Q: The target is an OsmC-like protein from Lachnospiraceae, possibly one domain of it, and the binder is a nanobody.

Target: MESHEYEMHHQDLRYRGIVRQDGQVQVYMQNHCIDSSKEMEFDSKKDTDTSVNLFCAGLLSGILHGICSFMKKEGNPLEDVEAKARVVLDHPLSYLGVKGYEETPRISKITIDLYFYSFLEEEEAIERCKEALKKNILYQTILPAVEIELRYHSSL

Starting nanobody: EVQLVESGGGLVQPGGSLRLSCAASGFTFSSYIMSWVRQAPGKGLEWIGRISKDGYTKYNPSLKSLVTISRDNSKNTLYLQMNSLRAEDTATYYCARLRSPSKGGYDIWGQGTTVTVSS

The predicted pose of the binder on its target:
Amino acid sequence: MESHEYEMHHQDLRYRGIVRQDGQVQVYMQNHCIDSSKEMEFDSKKDTDTSVNLFCAGLLSGILHGICSFMKKEGNPLEDVEAKARVVLDHPLSYLGVKGYEETPRISKITIDLYFYSFLEEEEAIERCKEALKKNILYQTILPAVEIELRYHSSL
Amino acid sequence: EVQLVESGGGLVQPGGSLRLSCAASGFTFSSYIMSWVRQAPGKGLEWIGRISKDGYTKYNPSLKSLVTISRDNSKNTLYLQMNSLRAEDTATYYCARLRSPSKGGYDIWGQGTTVTVSS
């Protein structure tokens, strides 16, 4: 009875994280494992699966999948969808442990430029995309904590 | 070599109908949104409409009742059906391939086919 009522309103997701002897972290899902290979480095010449990069990639991916799936289900699929994201991370020197820098490091702003063709008029296409976001898990989760702005570019 | 080649133009009387074709080669036609554009003598380019990979269409509102765009991905061919033609529909008609939305515009154009509407 109580378990049945809980399951009507909730879905539990479970993960297992292991810290390896080399300091890398593995996160296990039911049928898949990912590596978070290193802490964040601000050297633009290296591409690593840092925790921040995995978080931002998941957020962007979730927004794109959610908008595209919603639009397709309504019979108005977006075409050739792409997005560019800019993420502002505050207090990187504090994160790096530089003496004299004690502020809390955090992501303060995310700007996403979404590009697509639509066969709806521009204003309607944007309205329907915004409707899709109302049920987007990651977008709705982060919205209270981070300034996030989607900018819509619907070309002819 | 990537090419778009229009055909089916010619002389037609007012009130007549005409179907233009655009043959695509050298690229995966089914992966691209395609457009028709026309240019009347001495005038600028006028967008007619576009068609998605799966056949969804969008038209210039001023032409919507006069034209129909279709495609046959198995034949790599784009079509423009025009009805109730008038003298002002005299133009060179082009097909064009759309670029990604972030870049916009067209990266491949055909050479055009000329339609003349005259008695």

What is the site like?

A: It combines strand residues Glu82, Lys84, Tyr115 and Phe116 with loops carrying acidic Glu79, Asp80 and Glu121, aromatic Tyr117 and Phe119, and the terminal Leu156. Numbering is sequential along each chain, with no antibody scheme. All structures and outcomes here come from computed models, not measurements.

Q: With the starting nanobody as the template, what does Ile33Val/Leu98Ile do?

A: Predicted binding is weaker. In the template, CDR1's Ile33 rests against the target's Glu79 and Tyr117, and CDR3's Leu98 also meets Tyr117. The variant cannot be placed reliably, and neither change can be blamed alone.

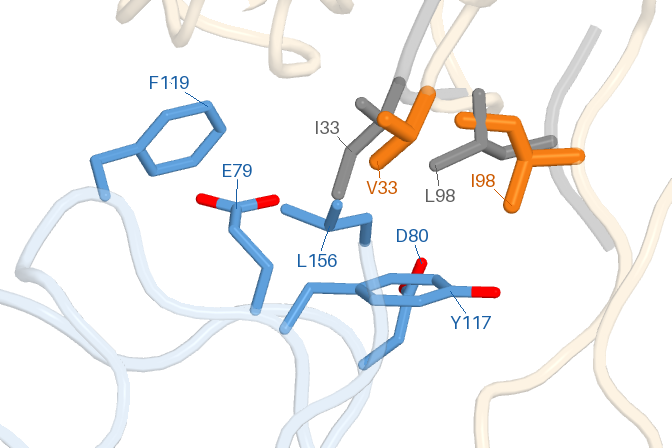
Ile33Val/Leu98Ile near target Glu79 and Tyr117, with old side chains gray, new ones orange and target residues blue. Each close-up shows one of several predicted models, with close polar atoms joined by dashes; the text follows the consensus of the predictions, so the two can differ.

Q: And Ser100Phe, in CDR3?

A: The calculation disfavors it. Serine only grazes the target's Glu82 and Tyr117. A bulky ring may not fit there, though no dependable pose confirms this.

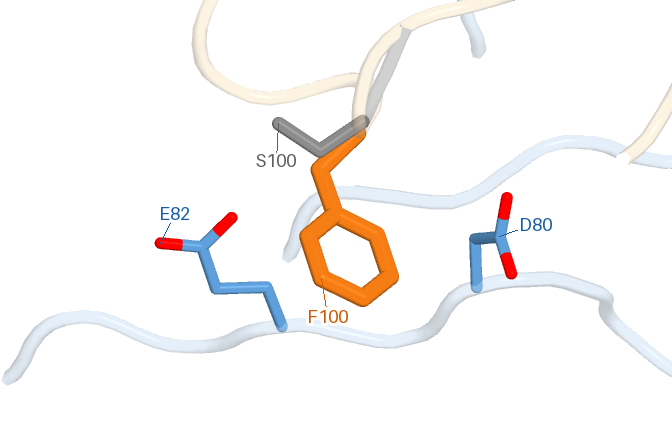
Ser100Phe beside target Asp80 and Glu82.

Q: What about Tyr56Arg, in CDR2?

A: Predicted binding is stronger, and this becomes the template. Like tyrosine, arginine lies against the target's Pro77 and Phe119. Binder Ile33 gains contact with Phe119, while binder Arg50 loses its hydrogen bond to the target's Leu156 backbone. Positive charge plausibly suits this acidic neighborhood.

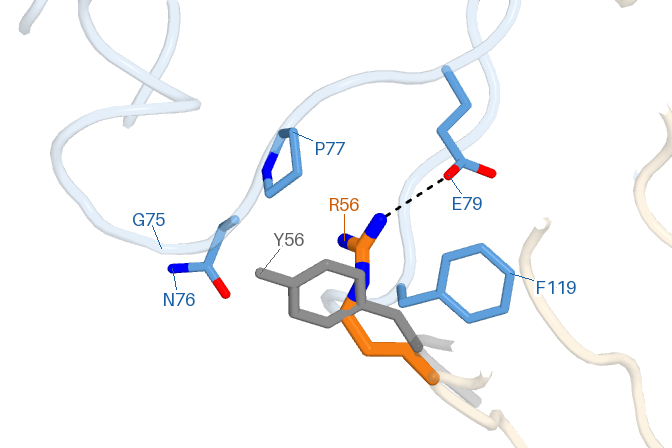
Tyr56Arg with target Pro77, Glu79 and Phe119.

Q: How does Thr57Trp/Gly105His fare?

A: It is a far poorer predicted binder. CDR2's Thr57 and CDR3's Gly105 only brush the target's Phe119 and Tyr117, respectively. Larger residues might distort the loops, but the variant's placement is too uncertain to tell.

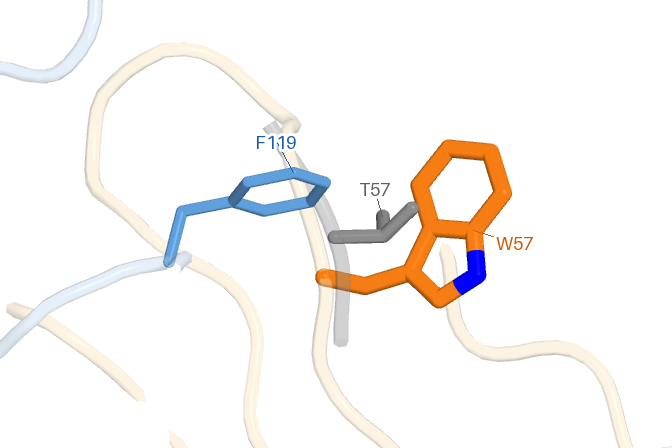
Thr57Trp beside target Phe119.

Q: And Lys58Pro/Gly104Glu?

A: Predicted affinity is much lower, with no trustworthy pose. CDR2's Lys58 lies against the target's Phe119 and hydrogen-bonds to its Leu120 backbone, while CDR3's Gly104 hardly reaches target Tyr117. Proline cannot donate that bond, and glutamate brings negative charge toward an acidic site, so either could hurt.

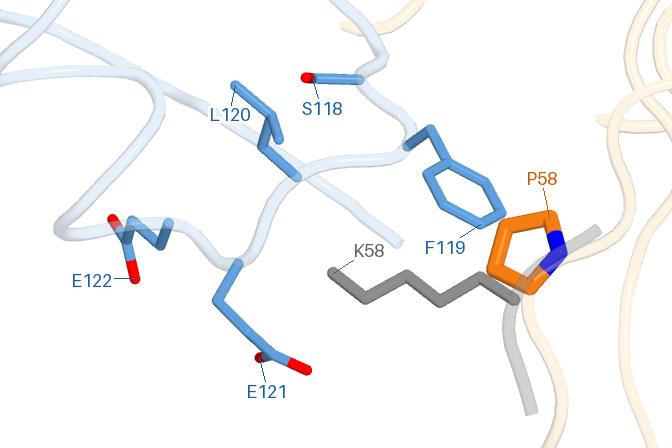
Lys58Pro with target Phe119, Leu120 and Glu121.

Q: What happens with Arg56Ile?

A: Predicted binding is reduced. Isoleucine keeps contact with the target's Phe119 but loses Pro77. Binder Lys53 gains a salt bridge to target Glu79, while binder Ser102 loses its backbone hydrogen bond to target Glu82. Arginine's reach or charge seems to matter.

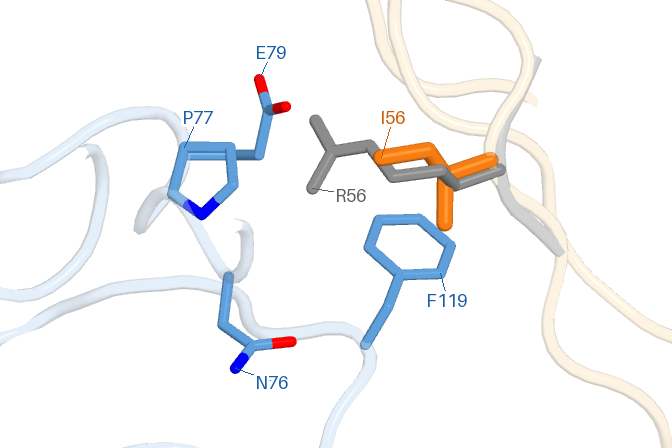
Arg56Ile near target Pro77 and Phe119.

Q: And Lys53Tyr, in CDR2?

A: Predicted affinity is higher, so the change joins the template. A salt bridge to the target's Asp80 becomes a hydrogen bond, and the ring settles against its Glu79. Among other shifts, binder Ser52 gains a hydrogen bond to Glu79, and binder Asp54 no longer sits close to that like charge. Together these may outweigh the lost bridge.

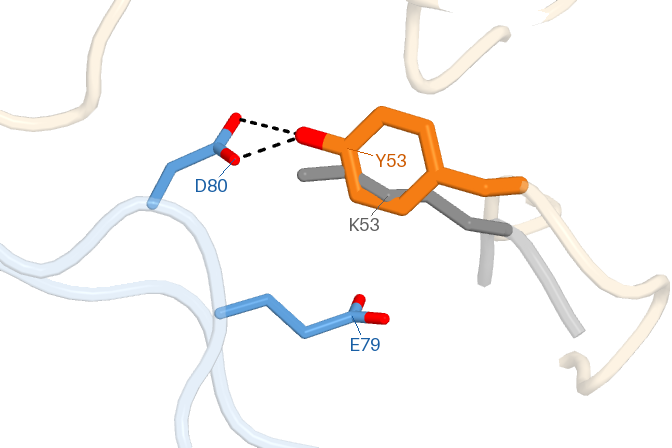
Lys53Tyr with target Glu79 and Asp80.

Q: What does Leu98Pro/Arg99Val do in CDR3?

A: Predicted binding is improved, and both changes are carried forward. Leu98's packing and Arg99's backbone hydrogen bond, both with the target's Tyr117, give way to glancing contacts. Binder Arg50 gains a hydrogen bond to the target's Ser155 backbone, and binder Lys58 trades a bond to target Ser118 for contact with Glu121. The local contacts don't explain the gain; altered loop shape might.

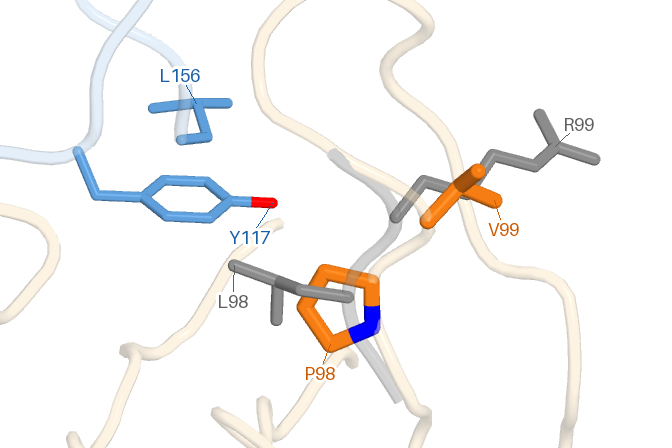
Leu98Pro/Arg99Val near target Tyr117 and Leu156.

Q: How about Arg50Phe/Lys58Arg, in CDR2?

A: The calculation strongly disfavors it. Arg58 adds a salt bridge to the target's Glu121, but Phe50, lying against target Phe119 and Leu156, cannot keep the bond to Ser155. Binder Ser52 and Ser102 also lose hydrogen bonds. Removing Arg50 may be the cost, though this pair cannot establish that.

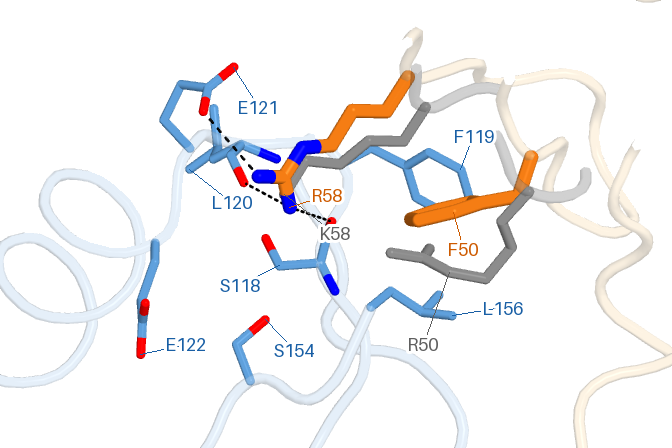
Arg50Phe/Lys58Arg with target Phe119, Glu121 and Leu156.

Q: And Arg56Met/Lys58Thr?

A: Predicted binding is much weaker. In the current template, Arg56 hydrogen-bonds to the target's Gly75 backbone; methionine keeps only the contact with Phe119. Threonine bonds to the target's Ser118 backbone but gives up lysine's contacts with Phe119, Leu120 and Glu121. Losing both positive charges probably contributes.

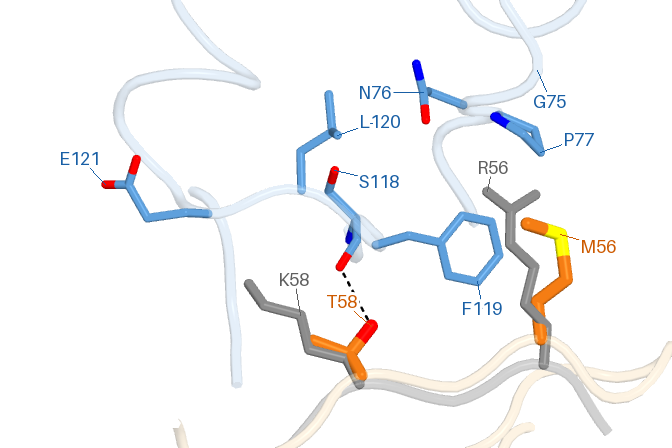
Arg56Met/Lys58Thr with target Gly75, Phe119 and Leu120.

Q: What comes of Arg56Glu/Thr57Asn?

A: It is a poorer predicted binder. Glutamate loses the bond to the target's Gly75 and scarcely meets Phe119, while binder position 57 stays peripheral. Binder Ser52 also loses its hold on target Glu79 and Phe119. Charge repulsion is a plausible cause.

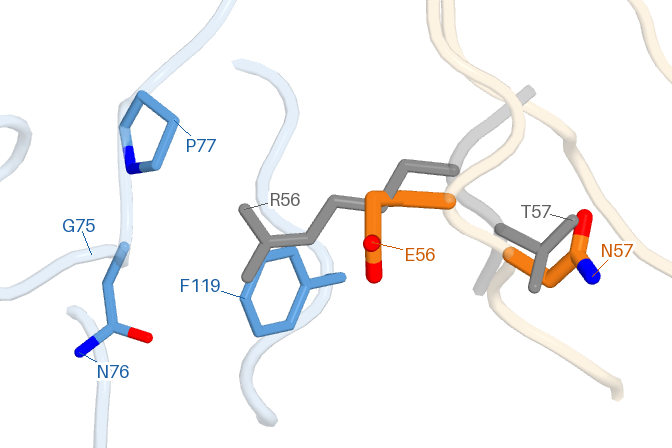
Arg56Glu/Thr57Asn near target Gly75 and Phe119.

Q: And Ser102Pro, in CDR3?

A: Predicted binding is greatly reduced. Serine hydrogen-bonds to the target's Glu82 through both backbone and side chain, and touches its Tyr115. Proline may force an unsuitable backbone shape, but there is no reliable pose to inspect.

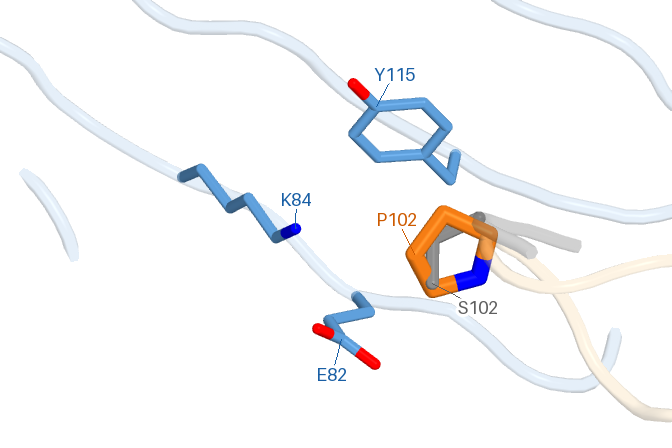
Ser102Pro with target Glu82, Lys84 and Tyr115.

Q: What about Ser52Val, in CDR2?

A: Predicted affinity is lower. Valine still meets the target's Phe119 but lacks the hydroxyl that bonds to Glu79. Binder Ile33 and Tyr53 also lose contact with Glu79, and a new salt bridge to it from binder Arg56 apparently fails to compensate.

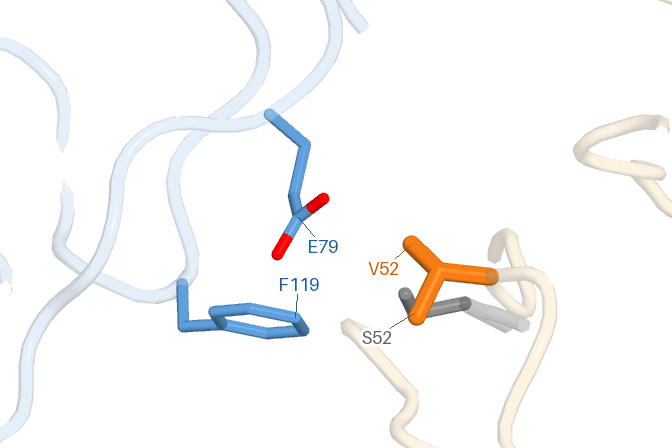
Ser52Val with target Glu79 and Phe119.

Q: How does Ser102Leu fare?

A: Predicted binding is essentially unchanged, and the template keeps serine. Leucine replaces the hydrogen bonds with packing against the target's Glu82 and Lys84, retaining Tyr115, while binder Ser100 picks up a bond to Glu82. Ser102's bonds therefore look replaceable, suggesting that proline's problem lies in the backbone.

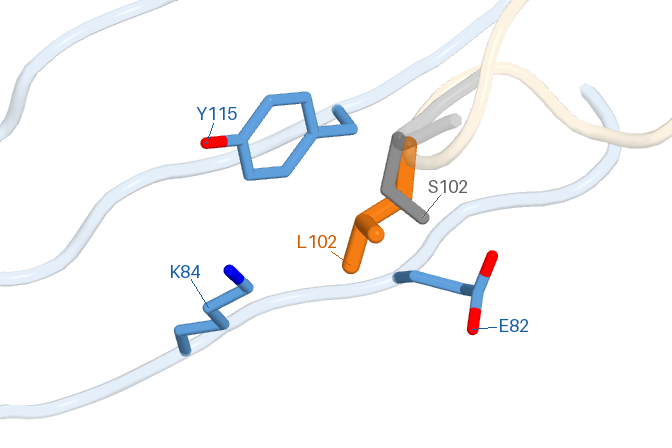
Ser102Leu with target Glu82, Lys84 and Tyr115.

Q: And Lys58Glu?

A: Predicted binding is far weaker. Glutamate merely skims the target's Ser118 and Phe119, losing the bond to Leu120 and the contact with Glu121, which probably repels it.

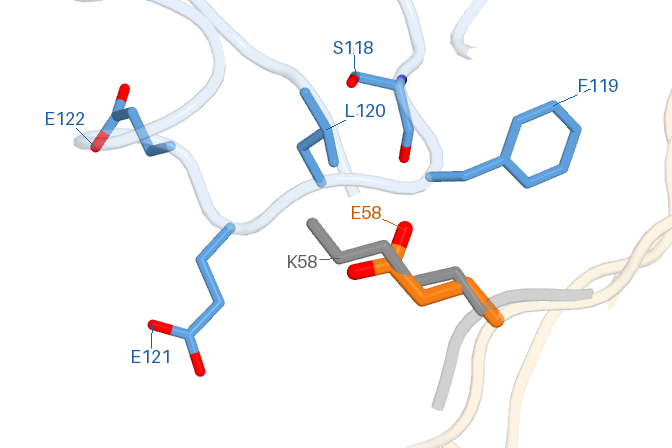
Lys58Glu near target Phe119, Leu120 and Glu121.

Q: Which design comes out best overall?

A: The one carrying Lys53Tyr/Tyr56Arg/Leu98Pro/Arg99Val. It is a far better predicted binder than the start, with a confidently modeled interface.

Its sequence: EVQLVESGGGLVQPGGSLRLSCAASGFTFSSYIMSWVRQAPGKGLEWIGRISYDGRTKYNPSLKSLVTISRDNSKNTLYLQMNSLRAEDTATYYCARPVSPSKGGYDIWGQGTTVTVSS

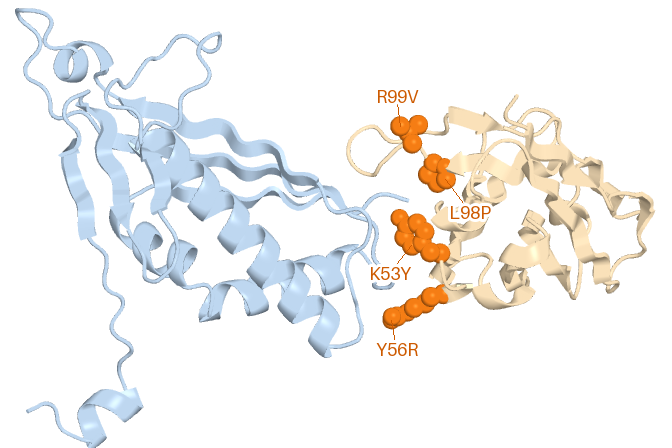
The final complex, target pale blue and binder pale orange, with changed side chains as orange spheres.

Q: So what does this target want from a binder?

A: The predictions favor long, positive side chains in CDR2 that lie against the target's aromatic rings and bond to its backbone: Arg50 to Ser155, Arg56 to Gly75 and Lys58 to Leu120. For the target's Glu79 and Asp80, they favor neutral hydrogen-bond donors, small at binder position 52 and aromatic at 53, with Ile33 packing alongside.

In CDR3, they favor Pro98 and Val99 as a pair. Binder Pro101, never varied, sits against the target's Asp80, Tyr115, Phe116 and Tyr117, and binder position 102 accepts serine or leucine. They disfavor proline at 102, phenylalanine at 100, valine at 52, and removing or reversing the positive charge at 56 or 58.